Researcher: The target is integration host factor subunit beta: MVRPKKTSRPGRRPRAAHATMTRRELAQKIHERLGRLYTANEMLECVQAMIDCMAETMLEGRHIEFRDFGVFEVVERKARLGRNPRKPDELFPIPARRIIKFKIARKLMDQLSPK

The starting design is a 94-residue minibinder: DDEDEDAKAVALAAEFLLYMFYSFAPPDDKVDEKELEKVASEIVSDAKSGNIEKALKKLIDYLGKYESKAAKFAKKMSKRLLRRIRRRLRRRRQ

Folding the sequences together gives this model.
Amino acid sequence: MVRPKKTSRPGRRPRAAHATMTRRELAQKIHERLGRLYTANEMLECVQAMIDCMAETMLEGRHIEFRDFGVFEVVERKARLGRNPRKPDELFPIPARRIIKFKIARKLMDQLSPK
Amino acid sequence: DDEDEDAKAVALAAEFLLYMFYSFAPPDDKVDEKELEKVASEIVSDAKSGNIEKALKKLIDYLGKYESKAAKFAKKMSKRLLRRIRRRLRRRRQ
């Protein structure tokens, strides 16, 4: 029944209505909720400041918890020795690194799978 | 009426700004959670009672205790809101 339309270039394809929320679109939604006392640009300032603070916090190694939404955790992967299956006698170092892991809150997860 | 809507909007904005500040305050701010809860309750109560300017001044004074980026941003937004409210109040008196 449904066939995807052929497009000549990815950058010219119309975006689906809810494919990605941009920072500006998020600011507009917040602006609608907080009322007329702030402008849409001021809400965009707030969104950018929140994103900057989240990045700075996680770069410091601190977790970010949003109740009923989830937790952004900074997790360290220990340094270890890796092995190429084709050359099992050769070990190479895999350096320690830090990653960001998101643990969704149960309340939000339940809403994603309505029954 | 417009004053009731402003009071509700200021209360909501104050809660949002305090939440944002607390969420991102670094450990060096040493935010006292009991003090924050008390001050937040007083600010919201003042705003809902129509004492909007008093509520915003209290918010600005509280945030002024801190020098972090989170506090400075929340204070900047609070000062903008206070200036806007003062302009709205002056127009209504004319």
């Amino acid at each position: 029944m449904v066939r995807p339309k052929k497009t000549s270039r990815p950058g010219r394809r119309p975006r689906a209505a809810h494919a990605t929320m941009t920072r500006r679109e998020l600011a507009q939604k917040i602006h609608e909720r907080l009322g007329r006392l702030y402008t849409a640009n001021e809400m965009l300032e707030c969104v950018q400041a929140m994103i900057d603070c989240m990045a700075e916090t996680m770069l410091e190694g601190r977790h970010i918890e949003f109740r009923d939404f989830g937790v952004f955790e900074v997790v360290e992967r220990k340094a270890r020795l890796g092995r190429n299956p084709r050359k099992p006698d050769e070990l190479f170092p895999i350096p320690a690194r830090r990653i960001i892991k998101f643990k969704i809150a149960r309340k939000l997860m339940d809403q994603l799978s309505p029954k | 009426d417009d004053e009731d809507e402003d009071a509700k909007a200021v209360a909501l904005a104050a809660e949002f700004l305090l939440y944002m500040f607390y969420s991102f305050a670094p450990p060096d701010d040493k935010v006292d959670e009991k003090e924050l809860e008390k001050v937040a309750s007083e600010i919201v109560s003042d705003a809902k009672s129509g004492n909007i300017e008093k509520a915003l001044k209290k918010l600005i004074d509280y945030l002024g205790k801190y020098e972090s980026k989170a506090a400075k941003f929340a204070k900047k937004m609070s000062k903008r809101l206070l200036r806007r409210i003062r302009r709205r109040l002056r127009r209504r008196r004319q």

How does it sit?

Modeller: Every structure and outcome here is computed, with no measurement behind it. Binder helix 1 runs from target R36 to a hydrophobic patch around M50, C53, M54 and F66. Helix 4 covers target L37, Y38 and C46 and forms salt bridges with E42, E45 and E56. This design is the template until a mutant improves on it.

Researcher: If we change F to Y at position 24, P to S at 27 and I to V at 85, does the binder hold on differently?

Modeller: Yes, it is predicted to lose hold. Binder F24 rests in the hydrophobic patch, loop residue P27 against target R62, and I85 against target L37. The mutant has no reliable placement. Burying tyrosine's hydroxyl may be costly, but the changes cannot be separated.

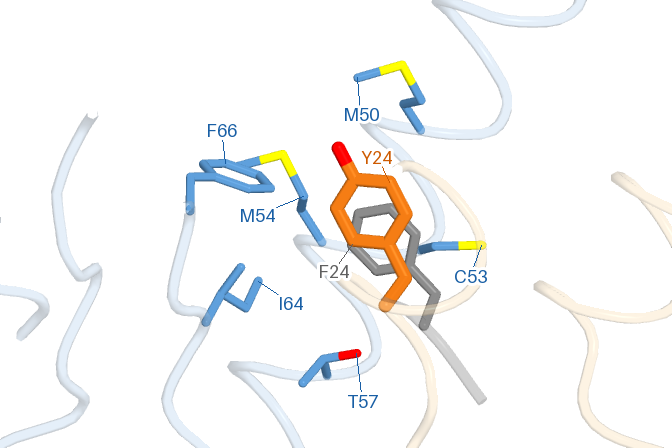
F to Y at binder position 24 is shown with the old side chain gray, the new one orange and target residues, including M50, M54 and F66, blue. These views use one predicted model apiece and draw its polar contacts as dashes; a bond that most other predictions lack is treated as absent in the text.

Researcher: Is binding worse or better with R to M at position 80?

Modeller: Worse, in the prediction. Binder R80, on helix 4, pairs with target E42 and E45. Neutral methionine cannot form those salt bridges, which probably explains why no convincing complex emerges.

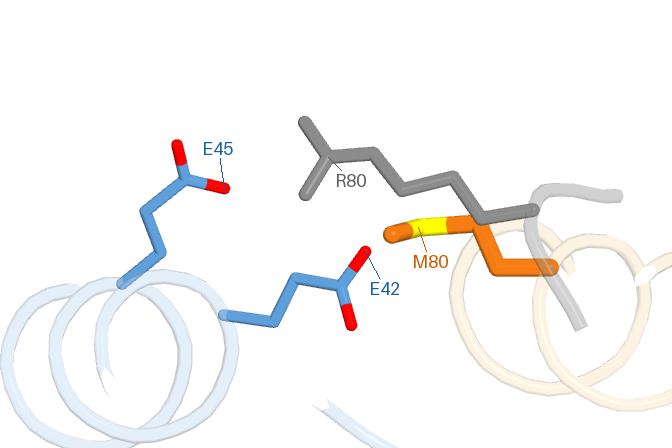
R to M at binder position 80 appears beside target E42 and E45.

Researcher: Is binding preserved with M to F at position 20 and S to Q at 23?

Modeller: Preserved and improved, as modelled. On helix 1, M20 meets target M50, whereas F20 also reaches A49 and C53. Binder S23 has no lasting contact, but the longer Q23 hydrogen-bonds to the target's E65 backbone and lies against F66. Either could drive the gain, and both enter the template.

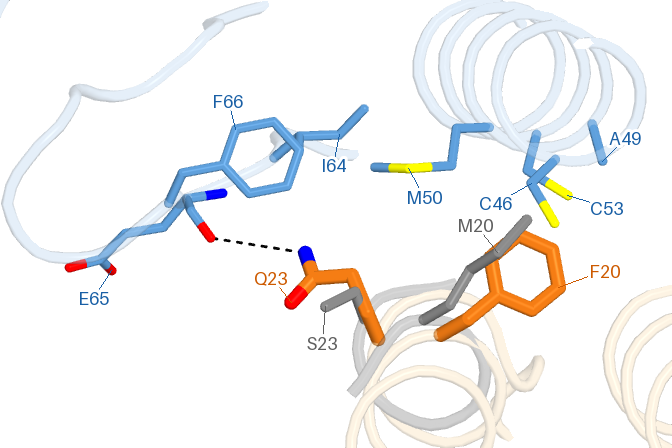
M to F at binder position 20 and S to Q at 23 appear with target A49, M50, C53, E65 and F66.

Researcher: True or false: L to V at position 17, Q to E at 23 and K to D at 76 would cost some binding.

Modeller: True, and the predicted loss is large, with no dependable placement. Binder L17 only grazes target Y38, but Q23 bonds to the E65 backbone and K76 pairs with target E45. Glutamate lacks glutamine's hydrogen-bond donor, and aspartate could repel E45, so both are suspects.

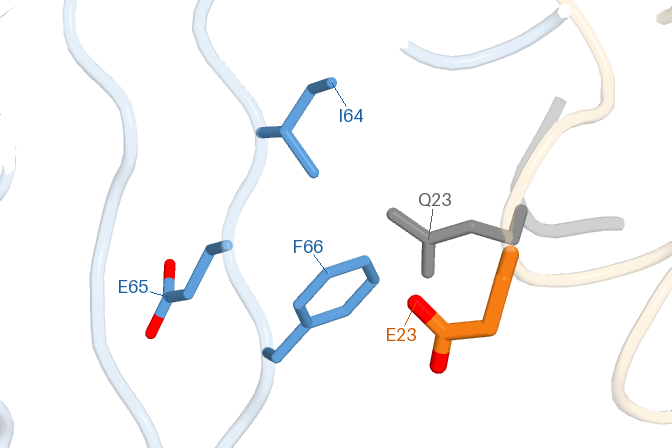
Q to E at binder position 23 is shown near target I64, E65 and F66.

Researcher: With F to Y at position 20 and L to R at 81, does the grip change?

Modeller: Yes, the computed grip is far weaker, and the binding arrangement uncertain. Binder F20 covers target A49, M50 and C53, while L81 lies against target L37 and Y38. Both changes put polar groups into nonpolar contacts, a plausible cause.

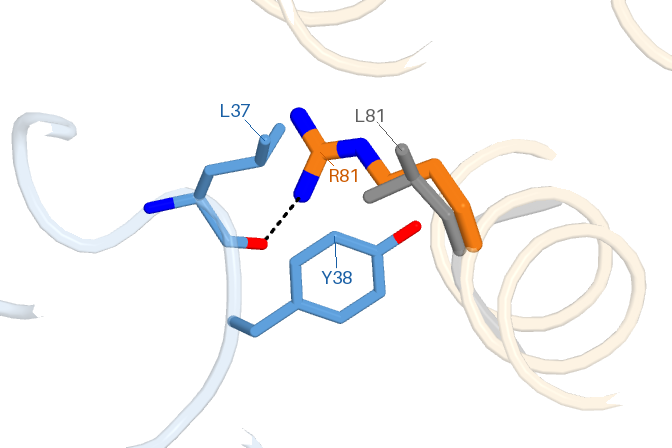
L to R at binder position 81 appears beside target L37 and Y38.

Researcher: Is binding worse or better with L to V at position 17, F to W at 24 and M to H at 77?

Modeller: Far worse by prediction, with no trustworthy fit. Beyond shortening L17, this mutant puts a larger ring in the hydrophobic patch and replaces M77, which nestles among target Y38, E42 and C46. Crowding or histidine's polarity could be responsible.

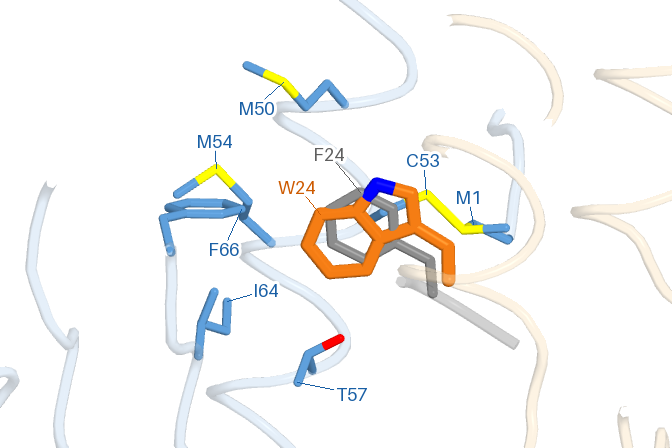
F to W at binder position 24 is shown with target M50, C53, M54 and F66.

Researcher: Is binding preserved with A to L at position 13?

Modeller: Yes, and it is predicted to improve. On helix 1, A13 scarcely reaches target Y38, while leucine settles against it. The larger side chain probably fills spare room and buries more nonpolar surface. L13 joins the template.

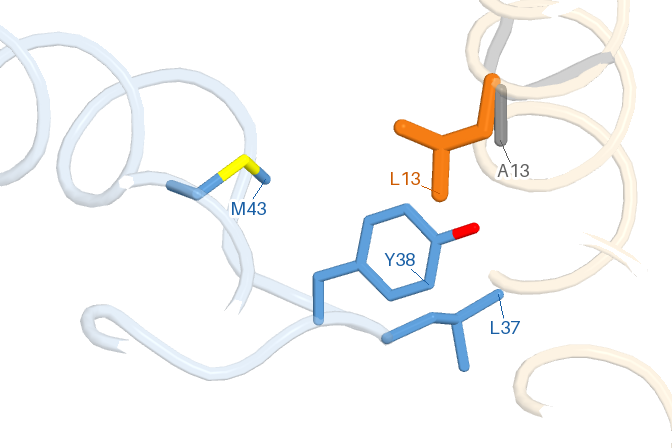
A to L at binder position 13 appears near target L37, Y38 and M43.

Researcher: True or false: M to R at position 77 would weaken binding.

Modeller: True, modelled binding falls sharply and no clear complex forms. Binder M77 fits against target Y38 and E42, with a backbone hydrogen bond to Y38. Despite the acidic neighbours, this spot seems too enclosed for arginine's bulky, charged tip.

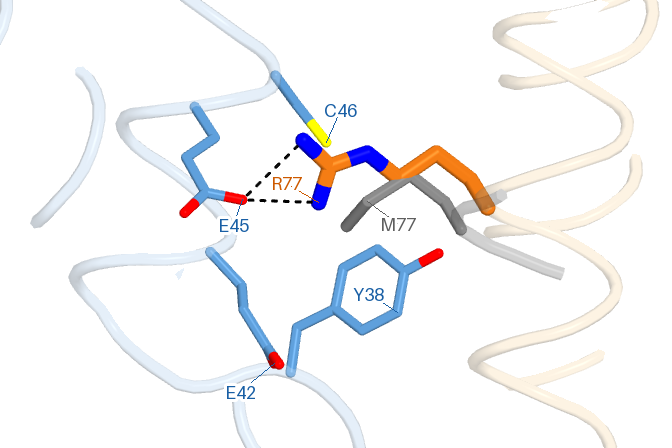
M to R at binder position 77 is shown among target Y38, E42, E45 and C46.

Researcher: If we change R to W at position 88, does the binder hold on differently?

Modeller: Yes, it is expected to lose much of its hold. Binder R88 sits near the like charge of target R36, but also leans on L37. Tryptophan finds no stable contact, and binder R84 stops resting against L37 too. That packing apparently outweighs any relief from repulsion.

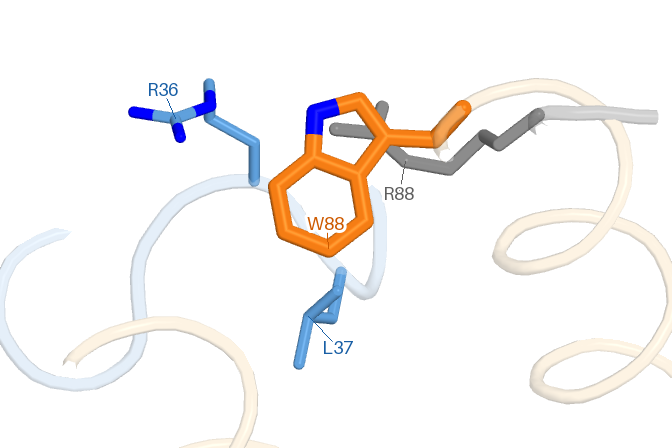
R to W at binder position 88 appears with target R36 and L37.

Researcher: Is binding worse or better with F to L at position 16, Y to K at 19 and K to R at 69?

Modeller: Far better, as computed. On helix 4, R69 keeps lysine's salt bridge to target E56 and adds packing against C53 and E56. Other contacts shrink: F16 meets target C46 and M50, whereas L16 just brushes L34; K19 loses tyrosine's faint touch on target F66; and binder R84 loses packing with target L37. Arginine's broader tip may explain the gain, but no mutant isolates it. All three enter the template.

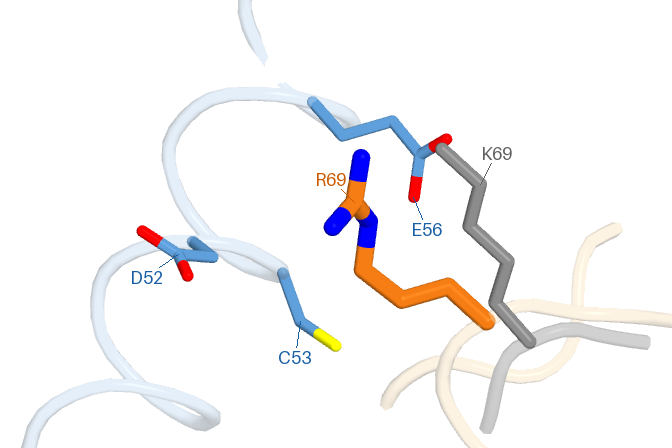
K to R at binder position 69 is shown beside target D52, C53 and E56.

Researcher: Is binding preserved with L to R at position 12 and F to H at 73?

Modeller: Yes, predicted binding is essentially preserved. Binder R12 still meets target L34, perhaps through its hydrocarbon stem. H73 retains target C46 and A49 but loses E45, while binder L16 and M77 gain packing with target L34 and C46, respectively. The template stays.

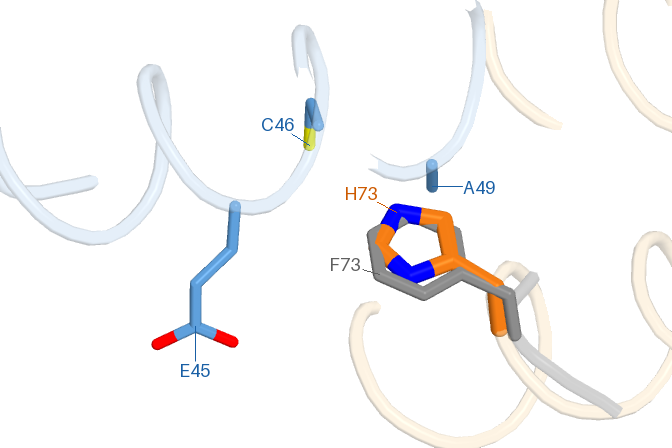
F to H at binder position 73 appears with target E45, C46 and A49.

Researcher: True or false: E to A at position 5 would cost some binding.

Modeller: False, modelled binding is retained. Either side chain rests against target R36 from the start of helix 1, so the charge here seems dispensable. The template keeps E5.

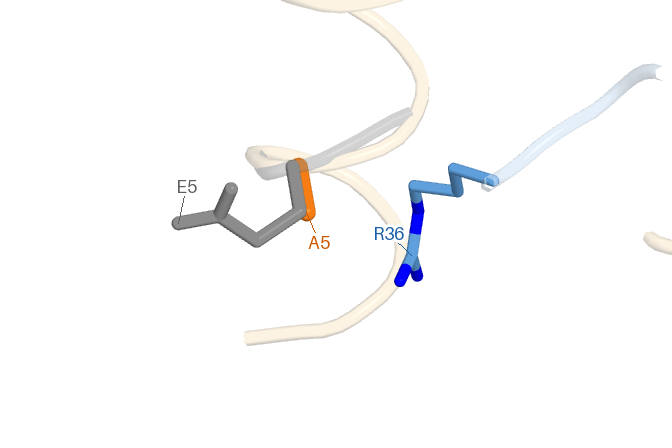
E to A at binder position 5 is shown beside target R36.

Researcher: With I to L at position 52, F to H at 73 and L to R at 89, is the hold any different?

Modeller: Not really, the prediction is about the same. Binder positions 52, on helix 3, and 89, on helix 4, have no persistent target contact before or after. H73 keeps target E45, C46 and A49, and binder M77 gains C46. Either ring seems adequate at 73, and the template stays.

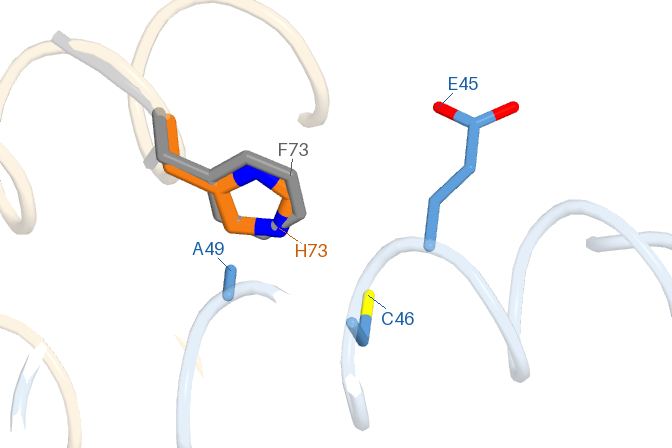
F to H at binder position 73 is shown near target E45, C46 and A49.

Researcher: Is binding worse or better with F to L at position 24?

Modeller: Far worse, as predicted. Leucine keeps target M50 and C53 but misses M54 and F66. Binder F20 also loses target C53, and binder D2 loses its bonds to target R36. Hydrophobicity alone seems insufficient without phenylalanine's shape and reach.

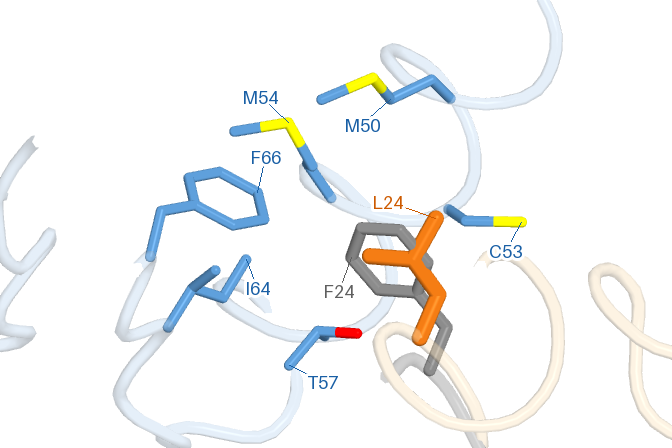
F to L at binder position 24 appears among target M50, C53, M54 and F66.

Researcher: Is binding preserved with D to S at position 6 and Q to E at 23?

Modeller: No, computed binding is greatly reduced. Serine loses D6's salt bridge to target R36, and binder D2 and E5 let go of R36 as well. E23 stays against target F66 but loses the hydrogen bond to the E65 backbone. Either end of helix 1 could account for the drop.

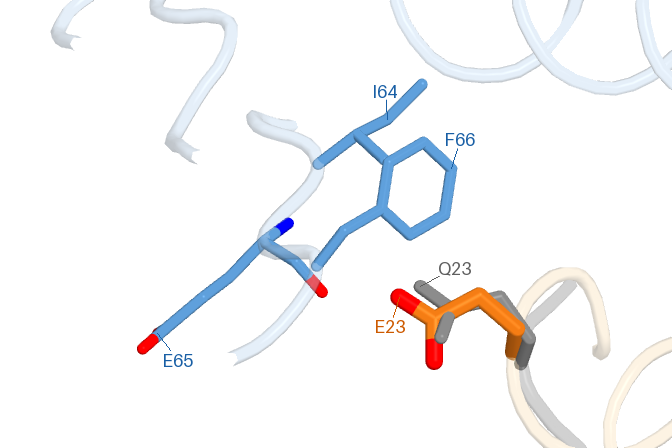
Q to E at binder position 23 appears beside target I64, E65 and F66.

Researcher: True or false: Q to V at position 23 and R to H at 84 would weaken binding.

Modeller: True, a large loss is predicted. Valine gives up target E65 and F66 and only skims R62. H84 trades arginine's bond to the target's L37 backbone and salt bridge to E42 for packing against Y38 and E42 and a hydrogen bond to E42. Binder A25 and M77 gain target R62 and C46, while D2 and F20 lose target R36 and M50. The new contacts seem poor substitutes, though neither change can be blamed alone.

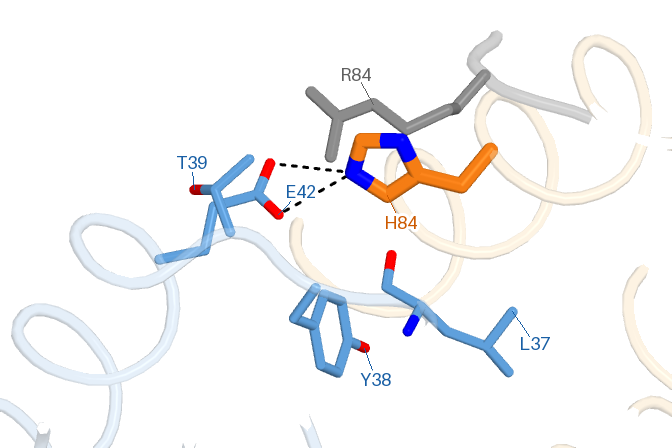
R to H at binder position 84 is shown with target L37, Y38, T39 and E42.

Researcher: Which design is best overall?

Modeller: The template carrying L13, L16, K19, F20, Q23 and R69, with a confidently modelled interface and far better predicted binding than the start: DDEDEDAKAVALLAELLLKFFYQFAPPDDKVDEKELEKVASEIVSDAKSGNIEKALKKLIDYLGKYESRAAKFAKKMSKRLLRRIRRRLRRRRQ

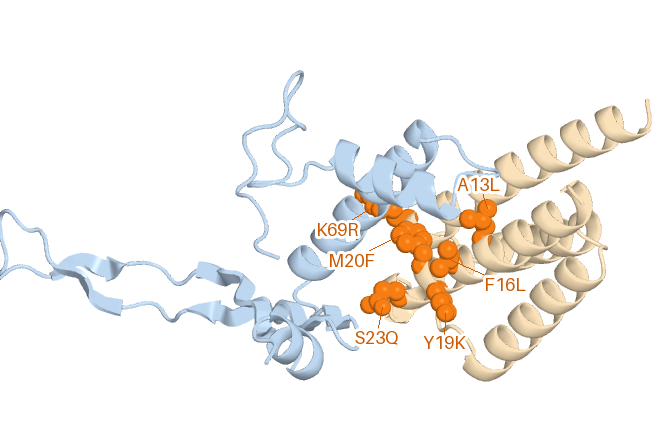
The final complex shows the target in pale blue, the binder in pale orange and side chains that differ from the start as orange spheres.

Researcher: What does this target want from a binder?

Modeller: On helix 1, the predictions favor phenylalanines at 20 and 24 over the hydrophobic patch, leucine at 13 against target Y38, glutamine at 23 for the target's E65 backbone, and aspartates at 2 and 6 near target R36. On helix 4, they favor nonpolar M77 and L81 around target Y38, R88 against target L37, and positive side chains at 69, 76, 80 and 84 facing target E56, E45 and E42. Single changes support the choices at 13, 24, 77, 80 and 88; the rest lean on contacts and combined changes.

Binder positions 5, 12, 52, 73 and 89 tolerate the substitutions tried. The predictions argue against replacing F24 or Q23, putting charge at 77 or 81, removing the positive charges that face the target's glutamates, or trading R88 for tryptophan.